Target, a glutaredoxin from Eubacteriales: MEIILFEYPGCPYCRQAERIIKQLKEEHPEYQNIEITVIDEVEHPEIADQYQYYYTPCFFKDRTKLYEADPSWSEGEVKEKLNRMFQELAK

Starting binder, a nanobody: EVQLVESGGGLVQAGGFLRLSCELRGSTNSTAPRAWFRQAPGKEREFVAGMNLNTYYAEFVKGRFTISRDNAKSTVYLQMSSLKPEDTAIYFCARIHHYDGLDDESYVAYWGRGTQVTVSS

Predicted complex (target, then binder):
Amino acid sequence: MEIILFEYPGCPYCRQAERIIKQLKEEHPEYQNIEITVIDEVEHPEIADQYQYYYTPCFFKDRTKLYEADPSWSEGEVKEKLNRMFQELAK
Amino acid sequence: EVQLVESGGGLVQAGGFLRLSCELRGSTNSTAPRAWFRQAPGKEREFVAGMNLNTYYAEFVKGRFTISRDNAKSTVYLQMSSLKPEDTAIYFCARIHHYDGLDDESYVAYWGRGTQVTVSS
């Protein structure tokens, strides 16, 4: 099972998500075995352009979108939504 | 290979109109965000218009230019009207990365080759 994350280095929402995922994995040992493949959409536009999304970070399982950033979300909302994603993946 | 192909540039009289096209080839992501930038001789490249889920326009072109898309053709258009000699430039299509701000050149993933627009008085 491969989880793909689209992001890029200068994306503030991507850095926020990275920090929160680190917190979630520290708080939930069952999340630590979840492997995420990171694709830099600037370095690999040929890969990113095969997926339909509008905001980074955006997570896919195969071709199914699991999470897409929303600029209106608070940090708490981001953590809640990422936690729900990890809960489903950990099952 | 993924590439952007611009077309529709040319020579036009002041007050005239042109429609530029930016086709995304080699990709199934027909909705990929795109923007138009332009560069006049001796000047810095500047944002003109962009399209993600919303449309964005530079202040100097509001009311004169309209950005639109045809997702079936993976194409974004720039409809230019009321053209002025000051609009003379090479117009570049840009594939912008997936982010809310479309007007910053640092967020461009890759560029097309550009199409020349020349507006004569």

The target site combines helix residues P45, E46, A48, D49 and Q50 with loop residues Y8, E41, V42 and Y51 through T56, offering acidic groups and many aromatic rings. Numbering runs sequentially along each chain, without an antibody scheme.

All structures and outcomes here are computed, and none has been tested at the bench. Each mutant is compared with the baseline, the best design so far, and its mutations are kept only if it does better. The starting nanobody has no reliably predicted position on the target.

## Mutant 1

What happens when H97F replaces a polar ring in the binder's CDR3 with a hydrophobic one?

Result: The predicted effect is negative. Neither version has a dependable placement on the target, so contacts cannot explain the decline.

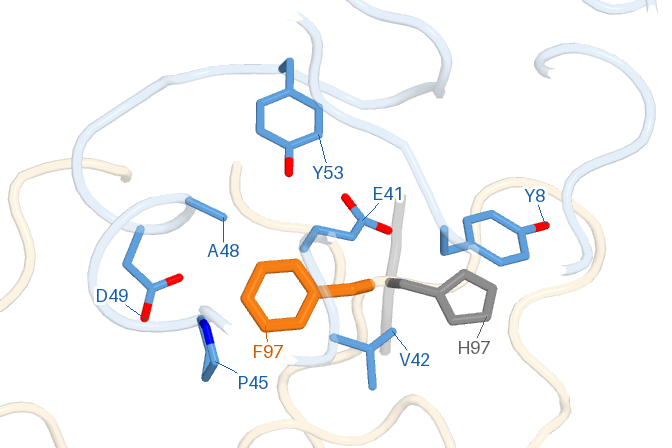
Binder mutation H97F with target Y8, E41 and V42, showing the old side chain in gray, the new one in orange and target residues in blue. Each close-up shows one of several predicted models, with close polar atoms joined by dashes; a bond that most other predictions lack is treated as absent in the text.

## Mutant 2

How does the binder respond to N29V+H98K+Y107L, which makes a CDR1 position hydrophobic and trades two CDR3 rings for lysine and leucine?

Result: It is predicted to bind worse. Lysine could in principle pair with an acidic target residue, but no trustworthy arrangement emerges, and the three mutations cannot be judged separately.

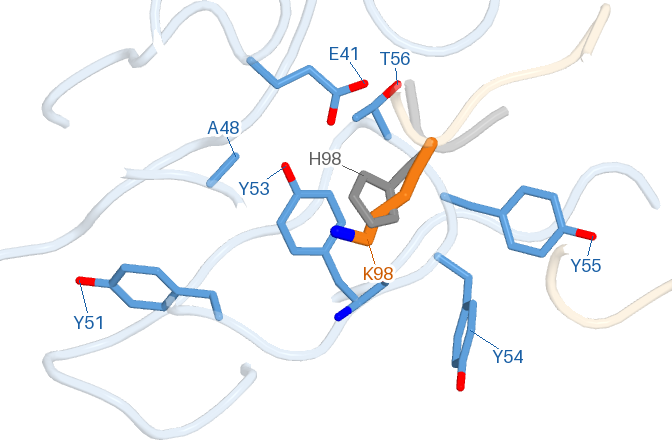
Binder mutation H98K with target E41, Y53, Y54 and Y55.

## Mutant 3

What does R95S do by shrinking a long, positive side chain at the base of CDR3?

Result: Predicted affinity falls. Losing a positive charge may be costly against an acidic site, but with both placements uncertain this is only an inference.

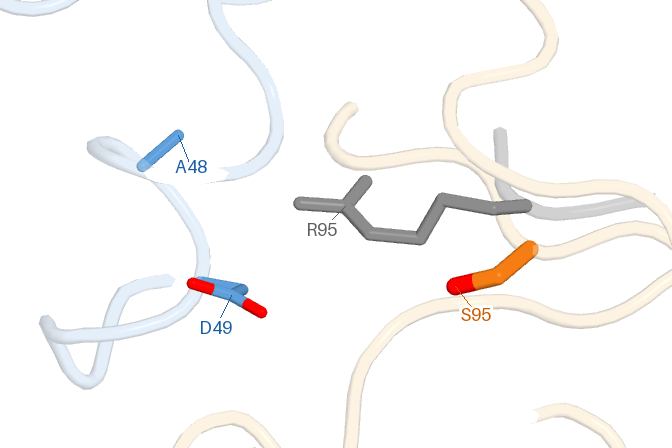
Binder mutation R95S with target A48 and D49.

## Mutant 4

How does S27L fare, exchanging a small hydroxyl side chain in CDR1 for a larger, oily one?

Result: The mutation is computed to be unfavorable. The binder still lacks a defined position, leaving no contacts to account for the difference.

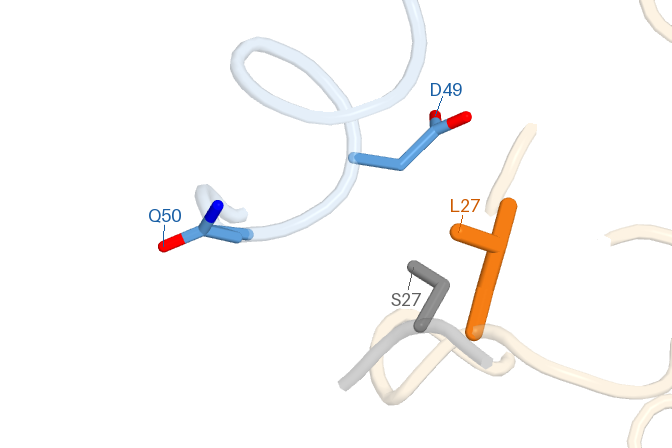
Binder mutation S27L with target D49 and Q50.

## Mutant 5

What follows from H98I+A109Y+Y110H, which removes a ring from the middle of CDR3 and rearranges those near its end?

Result: The combination is predicted to destabilize the complex. The docking remains unresolved, and no single mutation can be blamed.

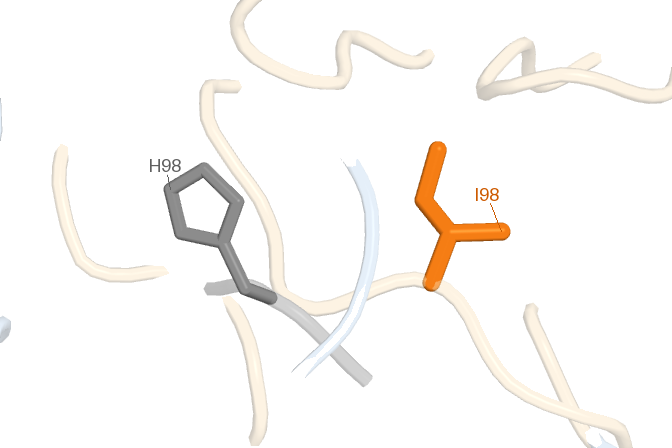
Binder mutation H98I, with the old binder overlaid on the new pose and no target residue near enough to draw.

## Mutant 6

What is the effect of H97E+H98T+Y107F, which replaces both CDR3 histidines and strips a tyrosine of its hydroxyl?

Result: Predicted affinity drops. An added glutamate might be repelled by the target's acids, though no reliable interface is available to support that idea.

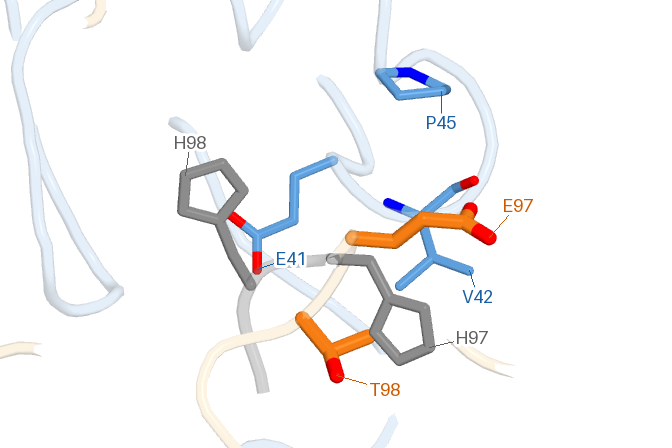
Binder mutations H97E and H98T with target E41, V42 and P45, the old binder overlaid on the new pose.

## Mutant 7

How does T31Q+L53I+H98L perform, with one mutation in each of the three CDRs?

Result: This mutant is predicted to bind worse. Its orientation is as uncertain as the baseline's, so the cause is unknown.

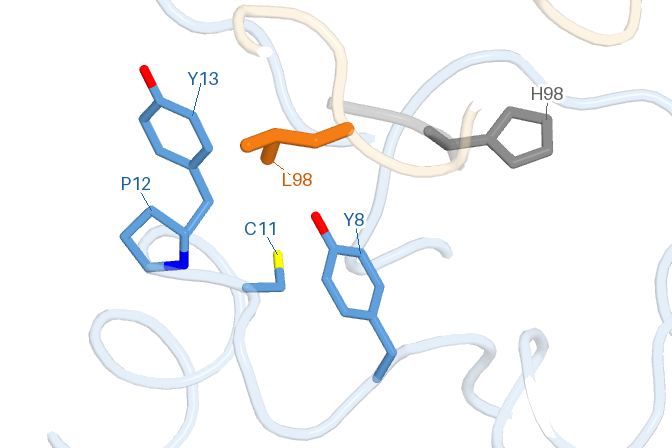
Binder mutation H98L with target Y8, C11, P12 and Y13, the old binder overlaid on the new pose.

## Mutant 8

What comes of T28L+N29Y+L53F, which adds hydrophobic and aromatic bulk to CDR1 and CDR2?

Result: The predicted effect is negative. Although rings can stack against tyrosines, the added bulk yields no credible interface to examine.

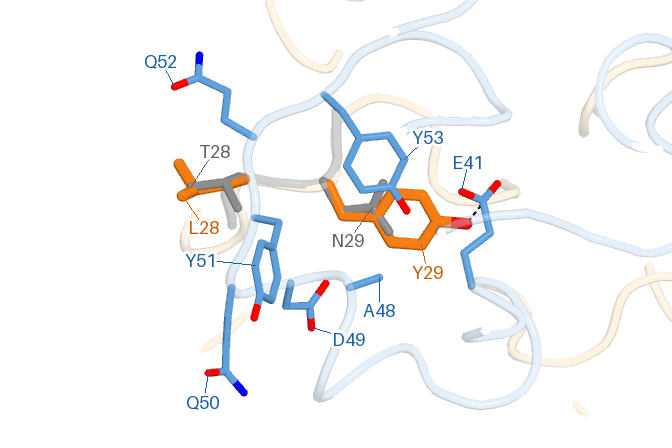
Binder mutations T28L and N29Y with target D49, Q50, Y51 and Q52, the old binder overlaid on the new pose.

## Mutant 9

What does L53M do by swapping a branched CDR2 side chain for a flexible one of similar size?

Result: Predicted affinity is essentially unchanged. Both residues are hydrophobic, and neither gives a settled placement. The starting nanobody remains the baseline.

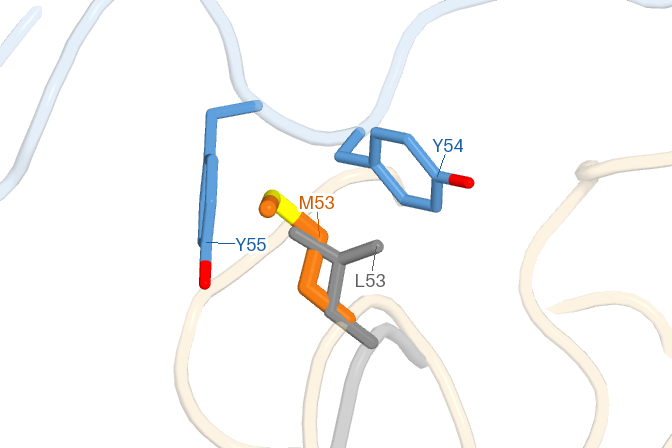
Binder mutation L53M with target Y54 and Y55.

## Mutant 10

How does the binder fare with L53R+H97V+Y99G, which adds a positive charge to CDR2 and replaces two CDR3 rings with smaller residues?

Result: Predicted affinity rises sharply, and this mutant becomes the baseline. A defined interface now appears. Binder R53 lies against target Y54 and Y55, binder V97 rests on target Y8 and E41, and binder G99 forms a main-chain hydrogen bond with the backbone of target Y54.

Arginine's flat, charged tip suits aromatic rings, while valine and glycine may let CDR3 approach more closely. These are plausible contributions, but no mutant isolates any of the three.

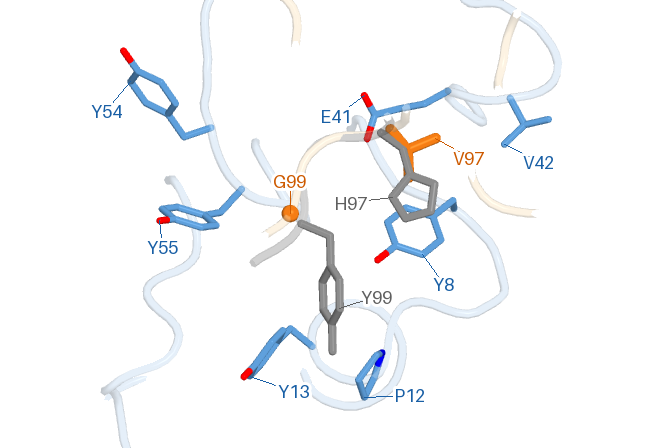
Binder mutations H97V and Y99G with target Y8, E41, Y54 and Y55.

## Mutant 11

What happens with R53N+G99P+A109S, which shortens the CDR2 arginine, stiffens CDR3 and adds a hydroxyl near that loop's end?

Result: The set is predicted to destabilize the complex severely, and the defined placement disappears. In the baseline, binder R53 meets target Y54 and Y55, G99 bonds to the target's Y54 backbone, and A109 touches target P45.

Asparagine has less reach than arginine, proline restricts the backbone and lacks an amide hydrogen, and serine is a more polar partner for the target's proline. Any of these could contribute.

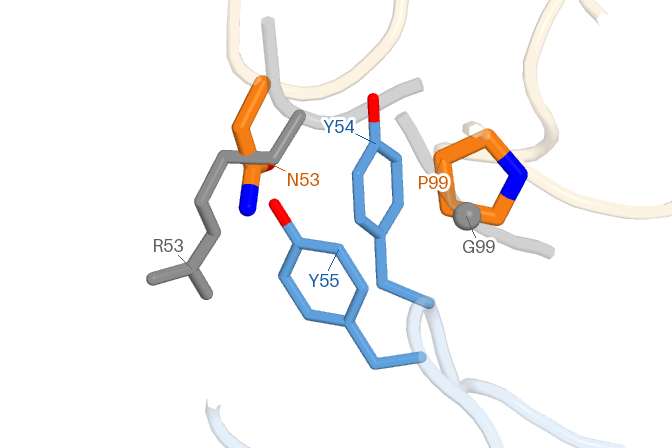
Binder mutations R53N and G99P with target Y54 and Y55.

## Mutant 12

What does H98T do alone, replacing the remaining CDR3 histidine with a smaller polar residue?

Result: The mutant is predicted to bind far worse and can no longer be reliably placed. Binder H98 hydrogen-bonds to target E41 through both backbone and side chain, and to the side chain and backbone of target Y53. It also nestles against target E41, Y53, Y54 and Y55. Threonine can form hydrogen bonds, but probably lacks the reach and flat surface to serve all these partners.

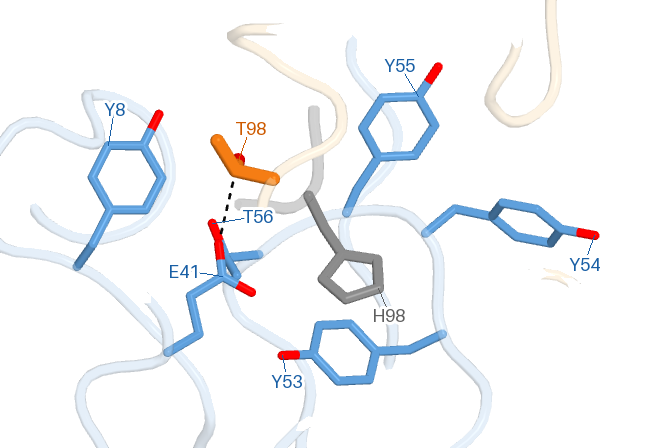
Binder mutation H98T with target E41, Y53, Y54 and Y55.

## Mutant 13

What is the effect of T28I+S30K+V108K, which places an isoleucine and a lysine in CDR1 and another lysine in CDR3?

Result: The predicted effect is strongly negative, and the docking becomes uncertain. The original residues make only glancing contacts: binder T28 with target D49, Q50 and Q52, S30 with target Q52, and V108 with target V42. Such light contacts do not explain so large a loss. The larger replacements may crowd the interface or reshape the loops.

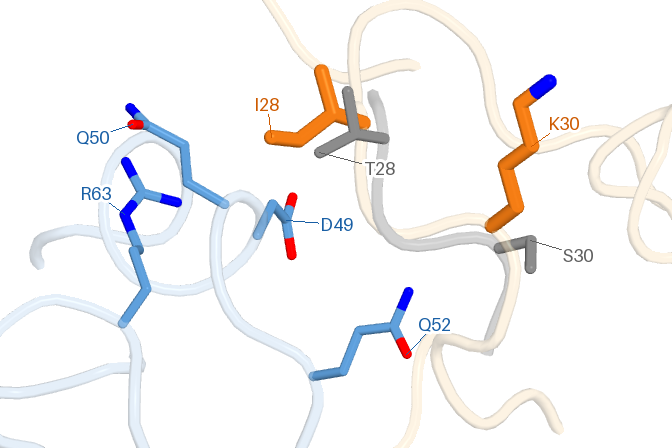
Binder mutations T28I and S30K with target D49, Q50 and Q52.

## Mutant 14

How does H98K fare alone, putting a positive side chain beside target E41?

Result: The mutation is computed to be highly unfavorable. The interface loses its definition, including binder H98's links to target E41 and Y53 through Y55. Lysine offers length and charge, yet it cannot stand in for histidine. Together with H98T, this suggests that the position depends on a flat ring with well-placed hydrogen-bonding atoms.

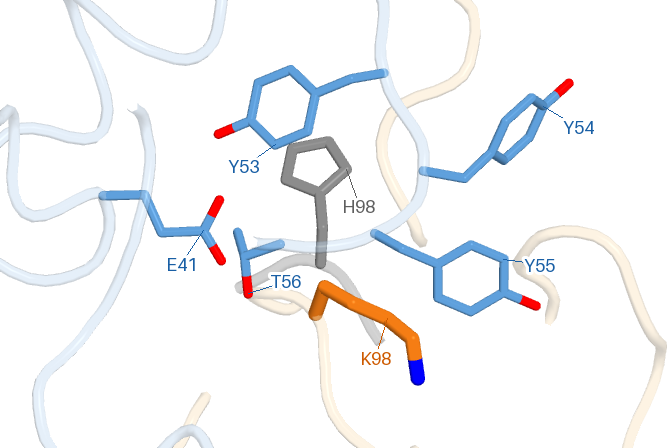
Binder mutation H98K with target E41, Y53, Y54 and Y55.

## Mutant 15

What does A109V do by adding two methyl groups near the end of CDR3?

Result: The mutation is predicted to stabilize the complex and joins the baseline. Binder A109 touches only target P45, whereas valine reaches both V42 and P45. A branched hydrophobic side chain plausibly covers this nonpolar patch more fully.

Other contacts shift too. Binder framework residue V2 settles against target P45 and E46, and L24 against target D49. Binder N29 gives up its packing with target D49 and Q52 and its hydrogen bond to the target's Y51 backbone, so the gain may partly reflect a wider adjustment.

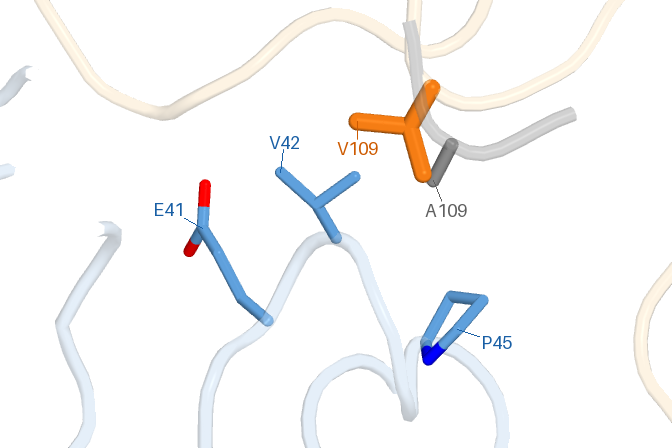
Binder mutation A109V with target E41, V42 and P45.

## Mutant 16

What follows when T31W puts a large aromatic side chain in CDR1, next to the target's tyrosine-rich loop?

Result: Predicted affinity falls steeply. Binder T31 fits against target Q52 and Y54 and hydrogen-bonds to the backbone of target Y53. Tryptophan keeps only the Q52 contact, suggesting that this spot suits a small hydroxyl-bearing residue.

Binder V2 and L24 also lose their hold on the target helix. Contacts gained from binder N29 to target D49, V97 to target E41 and G99 to target Y54 evidently do not compensate.

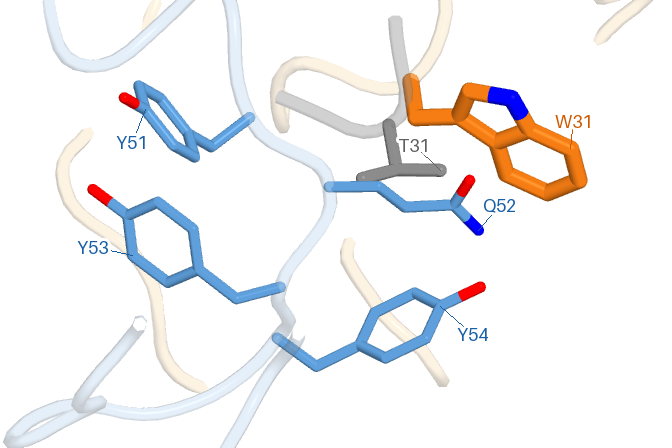
Binder mutation T31W with target Q52, Y53 and Y54.

## Mutant 17

How does N52A+R95K+V97P perform, removing an amide from CDR2, exchanging one positive residue for another and adding a proline to CDR3?

Result: The mutant is predicted to bind much worse. Binder N52 leans on target Y54 and hydrogen-bonds to its backbone, while alanine makes no lasting contact. Binder R95 forms salt bridges with target E41 and D49, but lysine retains only D49, perhaps because its smaller charged tip cannot span both. Binder P97 keeps valine's contact with target Y8 and adds V42.

Elsewhere, binder N29 gains contacts with target D49 and Y51, while V2, L24 and G26 each lose a contact with the target helix. The lost polar links at binder positions 52 and 95 are plausible causes, but their effects cannot be separated from the proline's.

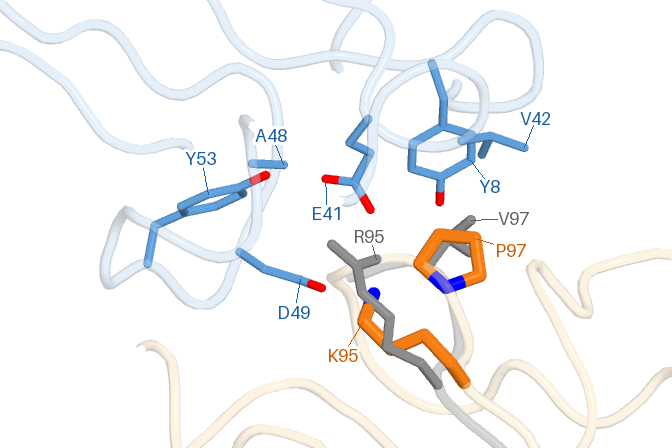
Binder mutations R95K and V97P with target Y8, E41, V42 and D49.

## Mutant 18

What happens when S27G removes a small CDR1 side chain altogether?

Result: The predicted effect is about neutral, and the baseline stays. Binder S27 hydrogen-bonds to the backbone of target D49, whereas glycine only grazes D49 and Q50. Neighboring binder T28 picks up hydrogen bonds to both target residues. These may offset the lost serine bond, along with contacts lost from binder L24 to target D49 and from N29 and T31 to target Q52.

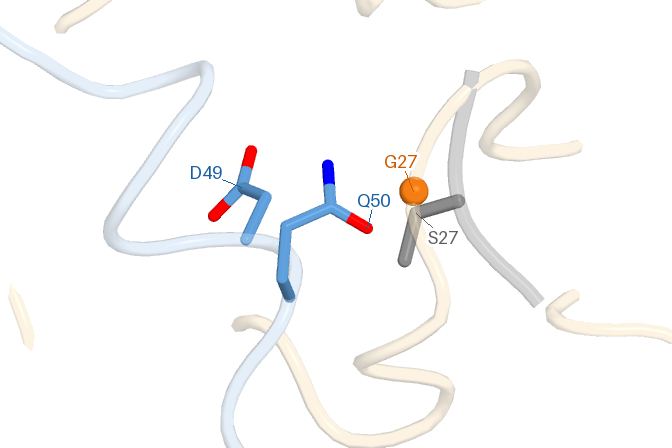
Binder mutation S27G with target D49 and Q50.

## What the predictions favor

The best design is mutant 15, carrying L53R+H97V+Y99G+A109V. It is predicted to bind far better than the start, with a confidently modelled interface.

Final sequence: EVQLVESGGGLVQAGGFLRLSCELRGSTNSTAPRAWFRQAPGKEREFVAGMNRNTYYAEFVKGRFTISRDNAKSTVYLQMSSLKPEDTAIYFCARIVHGDGLDDESYVVYWGRGTQVTVSS

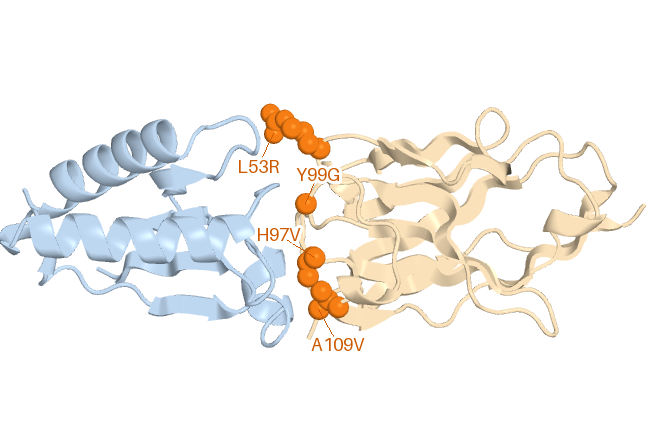
The final complex, with the target in pale blue, the binder in pale orange and the side chains that differ from the start as orange spheres.

Along the target's tyrosine-rich loop, the predictions favor precisely placed polar groups. Binder H98 has the clearest support, linking target E41 with Y53 through Y55, and T31 supplies a small hydroxyl for the target's Y53 backbone. Binder N52 bonds to the target's Y54 backbone, R53 covers Y54 and Y55, and D100 hydrogen-bonds to Y55.

The target's acids E41 and D49 are both met by binder R95, with Y110 adding a hydrogen bond to D49. Compact hydrophobic residues suit the nonpolar surfaces: binder V109 on target V42 and P45, and V97 on target Y8, with framework V2 and L24 against the helix. Glycine at binder position 99 belongs to the favored combination, although its own contribution is unknown. Binder position 27 accepts serine or glycine.

The predictions argue against threonine or lysine at binder position 98 and tryptophan at 31. With less certainty, since these mutations come in groups, they also discourage shortening binder N52, R53 or R95, placing proline in CDR3, and adding lysines at the edge of the interface.